Researcher: An isoleucine sits among glutamates and lysines on a helix of our target, a putative DNA-binding ribbon-helix-helix protein from Sulfurisphaera. The binder is a nanobody, numbered sequentially along its chain.

Target: MKISIPKEWYEILLKISKDRKVKFNDLVIQIYNSSECLNLQYVEPTKYKNINVECECKDLIKHLKYYLFCLHE

Starting nanobody: QVQLVESGGGLVQTGGSLRLSCAASGRTSSIKAMGWFRQAPGKEREFVSSILWSGGSTFYANSVKGRFTISRDNAKNTVYLQMNSLKAEDTAVYYCAASNLDTEFGYIRQLYDYWGQGTQVTVSS

Predicted complex (target, then binder):
Amino acid sequence: MKISIPKEWYEILLKISKDRKVKFNDLVIQIYNSSECLNLQYVEPTKYKNINVECECKDLIKHLKYYLFCLHE
Amino acid sequence: QVQLVESGGGLVQTGGSLRLSCAASGRTSSIKAMGWFRQAPGKEREFVSSILWSGGSTFYANSVKGRFTISRDNAKNTVYLQMNSLKAEDTAVYYCAASNLDTEFGYIRQLYDYWGQGTQVTVSS
Repeated sequence: MKISIPKEWYEILLKISKDRKVKFNDLVIQIYNSSECLNLQYVEPTKYKNINVECECKDLIKHLKYYLFCLHE
Repeated sequence: QVQLVESGGGLVQTGGSLRLSCAASGRTSSIKAMGWFRQAPGKEREFVSSILWSGGSTFYANSVKGRFTISRDNAKNTVYLQMNSLKAEDTAVYYCAASNLDTEFGYIRQLYDYWGQGTQVTVSS
């Protein structure tokens, strides 16, 4: 699936994937299935990046937001 | 590995000034950004300021804009935080951090690879 996410979300996820030595797509699937969150400072995004993810994940963007910021919607 | 050592903390009265230093040693050629965070008792660690190696761009939390200045010594792997017009609210442990990423999102703690042990700043009335 193709999704558009804030550029800063992508930078964080990419760094986490590198630090854990996990492929980016595998990390996204792990996040989708996880209840953990990082509680990072949320700032309203202005720049977006299109990414391709091999996942049939309903509401993936909402799961990514929760994981990064502990925010619902 | 990179080691970061903060110095320059201490006790100062409201309205006073301090200059913090952070010296980087080890594999410092990989550093692309450095920054300052602070943590008051019972609070989460918060962003203060950061500086990029390339281009020298600087960033500040709104609470410190106009009062704090981050700078870098080009000949040394050292960054400074000049803190002026200090307030009681500035009392915290100040942590230096370094990142291997050339990122405009330096307020995000997750993007930093190395952290110092912290230096105490206490601002009294």

How do they meet?

Modeller: Every structure and outcome here is a computer prediction, with no laboratory measurement behind it. The binder's CDR3 loop lies across that isoleucine, I12, its helical neighbours E8, E11 and K15, and the target loop residues L40, V43 and K47. Each variant is compared with the working design, the best so far.

Researcher: In CDR3, T103 hydrogen-bonds to target E11, and I108 packs against E8 and I12. What does T103H/I108H do?

Modeller: It is far inferior by the score, with no reliable binding pose. A polar ring may suit I12 poorly, though either change could be responsible.

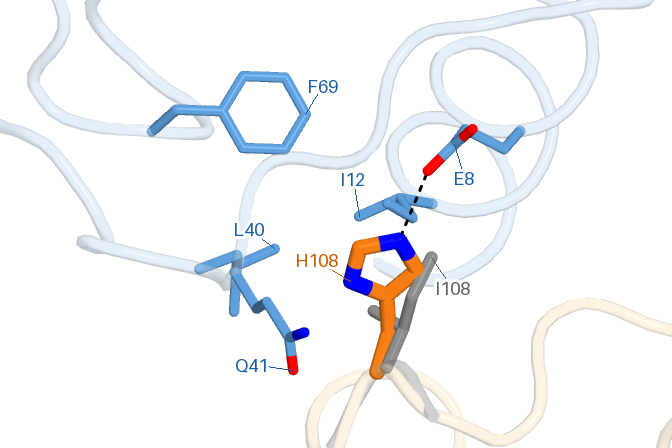
I108H near target E8, I12 and L40, with the old side chain gray, the new one orange and target residues blue. Dashes in these pictures mark polar contacts in a single prediction; the text goes by what most predictions agree on, which may be fewer bonds.

Researcher: And F105P/Y112F? Binder F105 rests on K7, E8 and E11, while Y112 grazes K15.

Modeller: The score rates it far inferior, and its placement is uncertain. Proline removes a broad ring and constrains the backbone, which may distort CDR3.

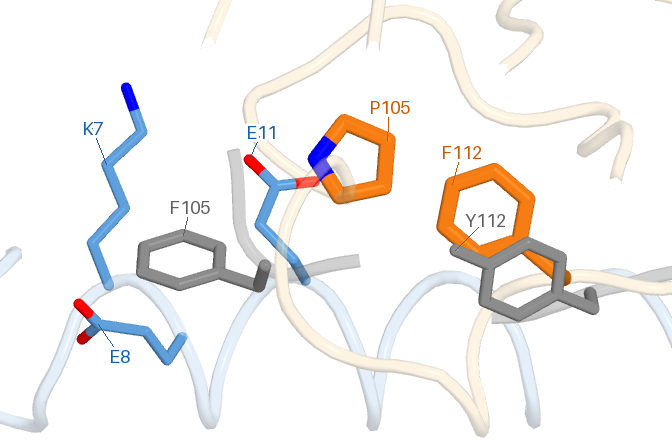
F105P/Y112F with target K7, E8 and E11.

Researcher: E104A/L111F alters the binder's salt bridge to K47 and a leucine touching I12 and K15. How does it fare?

Modeller: Far inferior, without a dependable pose. Alanine cannot pair with lysine, and phenylalanine may crowd the helix.

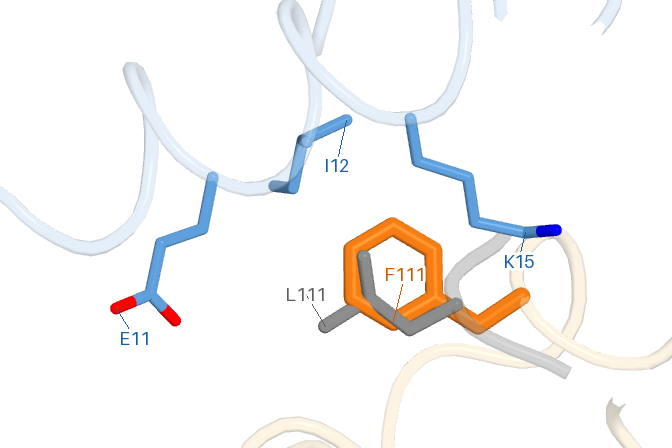
L111F beside target E11, I12 and K15.

Researcher: Binder L101 leans on K15, and Q110 on I12 and L40. What about L101V/Q110F?

Modeller: That variant is far superior by the score and becomes the working design. V101 has no lasting contact, but F110 packs against I12, K15, I16 and L40. Binder I108 also reaches V43 as Y107 withdraws from it. The ring probably covers this greasy patch better than glutamine's amide, although neither change is tested alone.

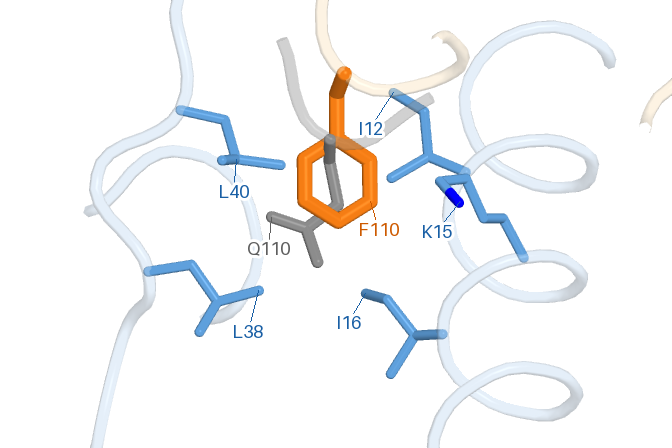
Q110F among target I12, K15, I16 and L40.

Researcher: Binder T103 still bonds to E11, and E104 now pairs with K7 and K47. How does T103F/E104H compare?

Modeller: It comes out far inferior. F103 only brushes E11, and H104 hydrogen-bonds to E11 instead of bridging the lysines. Losing the negative charge between them is a likely cost.

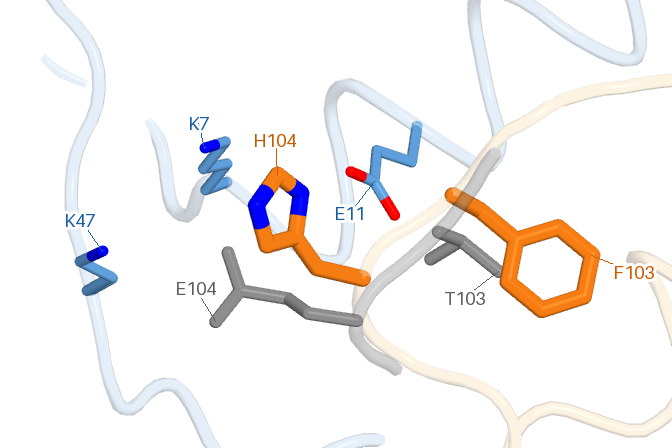
T103F/E104H with target K7, E11 and K47.

Researcher: Suppose T103K/F105D replaces that threonine on E11 and the ring on K7, E8 and E11?

Modeller: The result is far inferior, with no trustworthy pose. Aspartate would swap ring packing for a negative charge beside two glutamates, plausibly repelling them.

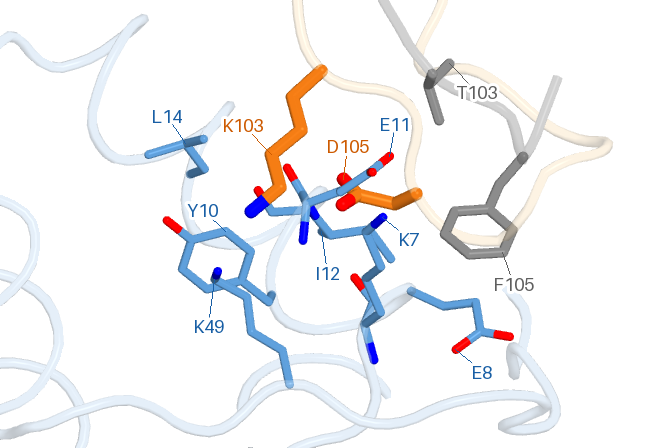
T103K/F105D laid onto the earlier design's pose, near target K7, E8 and E11.

Researcher: T103Y/G106T changes the same E11 partner, plus a binder glycine with no steady contact. What happens?

Modeller: By the score it is superior, so both changes carry forward. Y103 packs on E11, while T106 makes no regular contact. Binder E104 and F105 gain backbone hydrogen bonds to E11, and L111 packs against it too. The loop seems to settle around that glutamate, through the tyrosine, the less flexible threonine, or both.

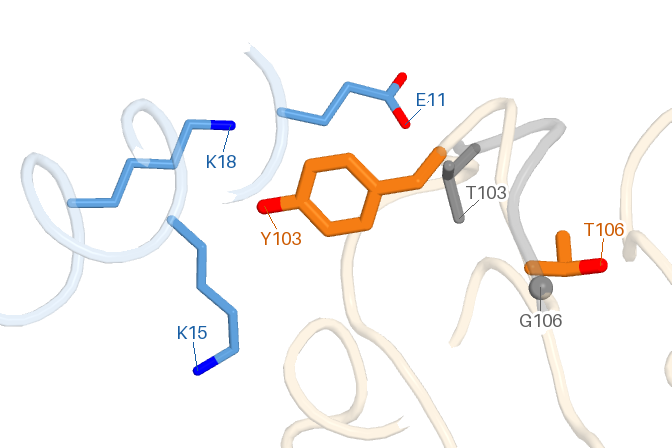
T103Y/G106T with target E11, K15 and K18.

Researcher: Binder Y107 skims E8 and V43, and D113 pairs with K15 near the like-charged D19. And Y107F/D113P?

Modeller: Far inferior by the score, and no clear pose emerges. Proline would remove the salt bridge and might bend the loop's base.

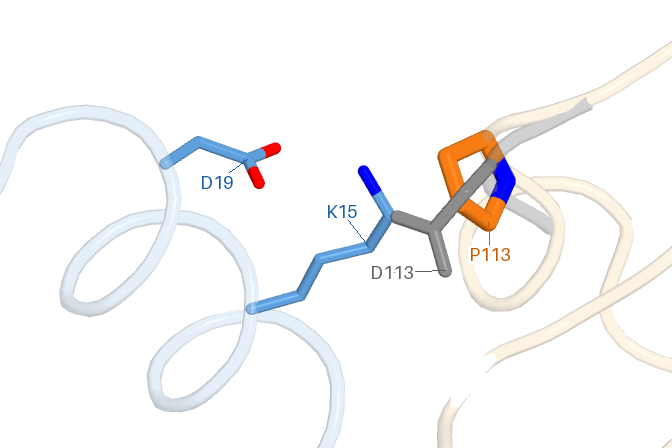
D113P laid onto the earlier design's pose, beside target K15 and D19.

Researcher: What of F110I/D113Y, replacing the ring on I12, K15, I16 and L40, and the aspartate paired with K15?

Modeller: This ranks as far inferior, its pose unresolved. Isoleucine may cover too little of the patch, and tyrosine offers K15 no opposite charge.

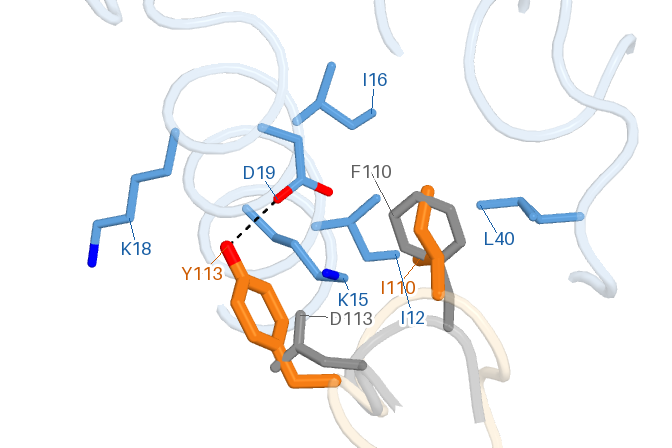
F110I/D113Y with target I12, K15, I16, D19 and L40.

Researcher: Binder F105 now touches K47 as well as K7, E8 and E11, and D113 still pairs with K15. Your reading of F105R/D113E?

Modeller: It is far inferior, lacking a credible pose. Arginine could be repelled by K7 and K47, though the longer acid at 113 may also fit badly.

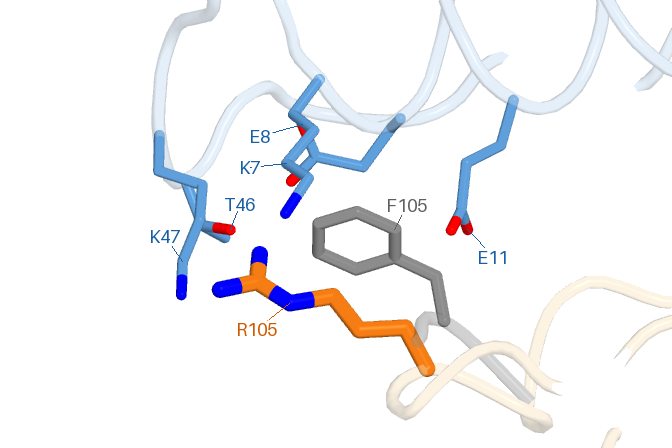
F105R laid onto the earlier design's pose, near target K7, E8, E11 and K47.

Researcher: Binder I108 covers E8, I12 and V43, and F110 covers I12, K15, I16 and L40. Where does I108L/F110M land?

Modeller: The score finds it far inferior. L108 loses V43, and M110 retains only I16. Both remain hydrophobic, so shape appears to matter as well as greasiness.

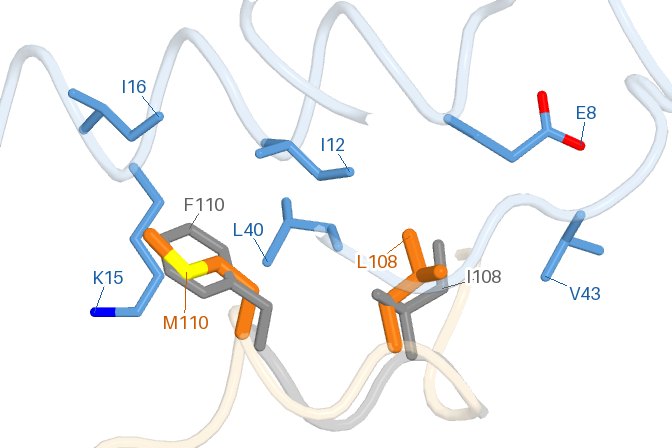
I108L/F110M with target I12, I16, L40 and V43.

Researcher: And Y103M/Y107M, where the binder's tyrosines respectively pack on E11 and graze E8 and V43?

Modeller: A far inferior variant. M103 hardly reaches E11, and M107 holds no stable contact. Flexible chains may support the loop less well than rings.

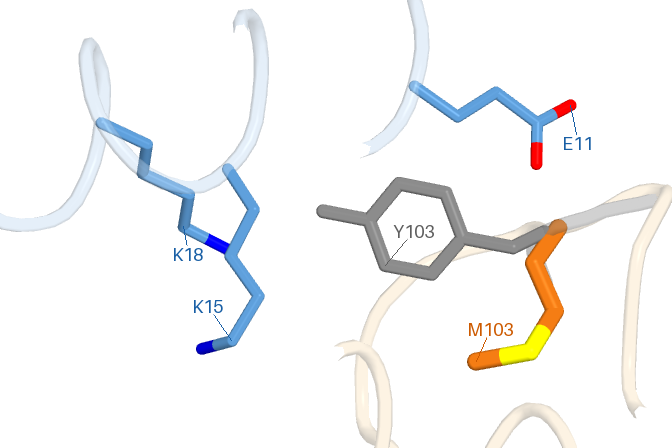
Y103M near target E11, K15 and K18.

Researcher: Binder E104 bridges K7 and K47, with its backbone bonded to E11, and Y112 brushes K15. What follows from E104Y/Y112E?

Modeller: The design turns far inferior, with no convincing pose. As with alanine and histidine at 104, the lysines would lose their acidic partner, a plausible common cause.

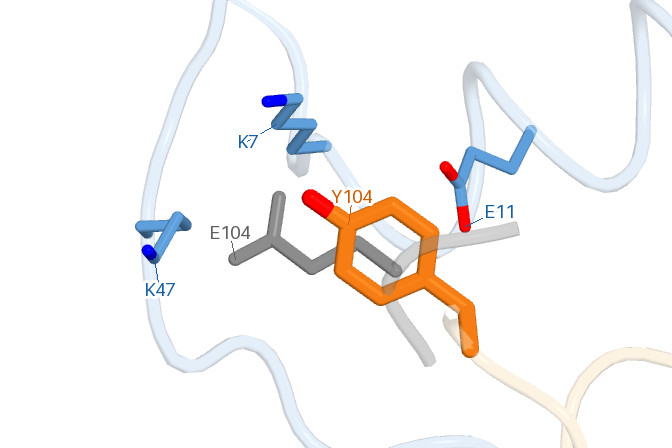
E104Y laid onto the earlier design's pose, with target K7, E11 and K47.

Researcher: F105Y/R109S alters the ring on K7, E8, E11 and K47, and a binder arginine now just brushing Q41. The verdict?

Modeller: Inferior by the score. Y105 keeps its other contacts, but both it and E104 stop packing on K47, and S109 has no steady partner. New contacts from binder E44 to Q41, Y103 to K15 and Y107 to E8 do not compensate. The added hydroxyl may disturb the fit around K47.

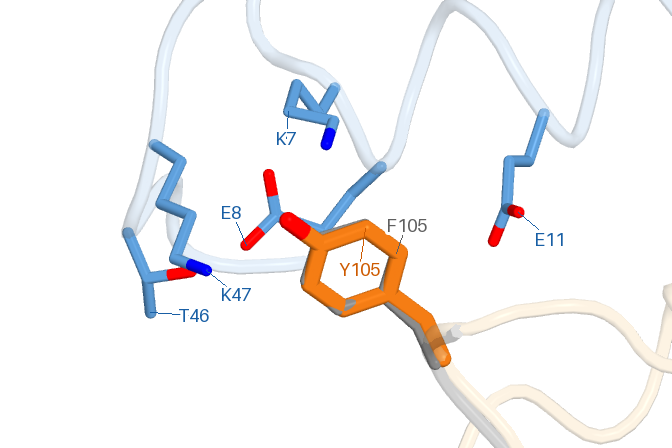
F105Y among target K7, E8, E11 and K47.

Researcher: How about Y103K/F110H, at the binder's rings on E11 and on the I12, I16 and L40 patch?

Modeller: It proves far inferior and cannot be placed with confidence. Histidine is probably too polar for that patch, and any attraction between lysine and E11 fails to rescue the pair.

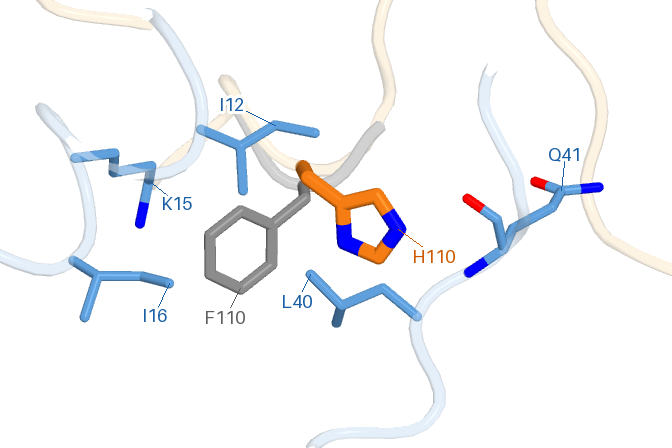
Y103K/F110H, showing F110H laid onto the earlier design's pose near target I12, I16 and L40.

Researcher: With binder F105 spanning K7, E8, E11 and K47, and Y107 skimming E8 and V43, what does F105L/Y107F give?

Modeller: A far inferior score. F107 packs on E8 and V43, and L105 keeps the helix contacts, but packing on K47 disappears at both 104 and 105. Tyrosine at 105 shows the same loss, suggesting that phenylalanine fits this corner particularly well.

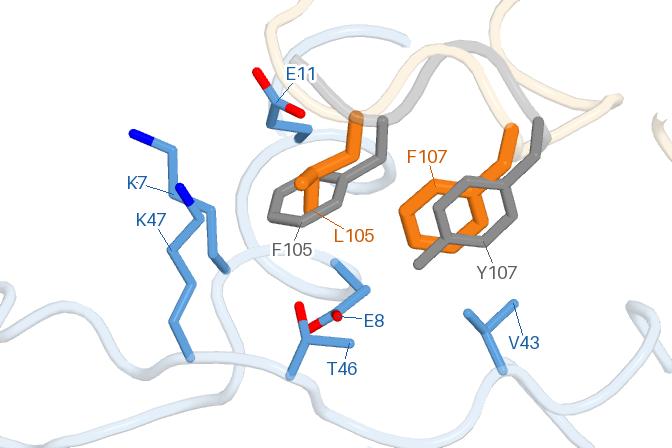
F105L/Y107F with target K7, E8, E11, V43 and K47.

Researcher: Binder K32, in CDR1, has no regular target contact, and R109 grazes Q41. What about K32Y/R109A?

Modeller: The score judges it superior, making it the working design. Neither new residue holds a target contact, although Y103 now also packs on K15. The contacts do not really explain the gain, since that packing also appears with F105Y/R109S.

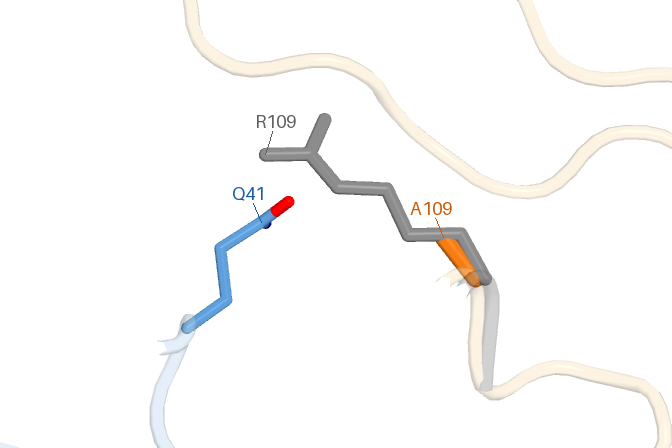
R109A near target Q41.

Researcher: Binder Y103 lies on E11 and K15, while D113 sits near D19, no longer paired with K15. How does Y103G/D113S do?

Modeller: By the score, far inferior. G103 scarcely meets E11, and S113 only brushes K15 and D19. Binder V101 gains K15, but I108 loses I12 and framework E44 stops packing on Q41. Removing the ring may loosen the interface, outweighing any relief of repulsion from D19.

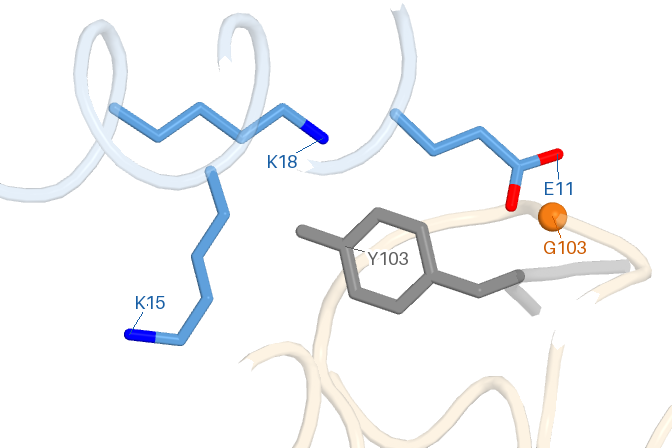
Y103G near target E11, K15 and K18.

Researcher: Which design is best overall?

Modeller: The one carrying K32Y/L101V/T103Y/G106T/R109A/Q110F. It is far superior to the start by the score, and its interface is confidently predicted.

Final nanobody: QVQLVESGGGLVQTGGSLRLSCAASGRTSSIYAMGWFRQAPGKEREFVSSILWSGGSTFYANSVKGRFTISRDNAKNTVYLQMNSLKAEDTAVYYCAASNVDYEFTYIAFLYDYWGQGTQVTVSS

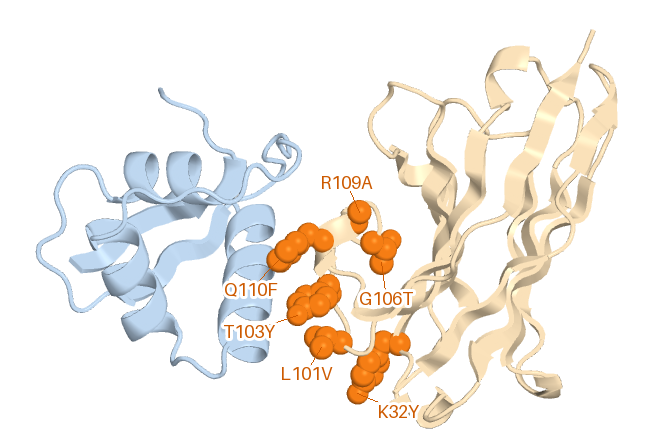
The final complex, with the target pale blue, the binder pale orange and side chains differing from the start as orange spheres.

Researcher: So what does this target want from a binder?

Modeller: The predictions favor hydrophobic cover around target I12: phenylalanine at binder position 110 reaching I16 and L40, isoleucine at 108 reaching V43, and leucine at 111 against the helix. They also favor tyrosine at 103 over E11 and K15, glutamate at 104 between K7 and K47, and phenylalanine at 105 across K7, E8, E11 and K47. The backbone at 104 and 105 bonds to E11, while framework E44 and the backbone of R45 bond to Q41.

Changes come in pairs, so individual preferences remain inferences. The predictions argue against removing the acid at 104, replacing the phenylalanines even with other hydrophobic residues, putting polar rings over I12, or adding proline at 105 or 113. Every variant replacing D113 is also far inferior, so they favor keeping it despite nearby D19.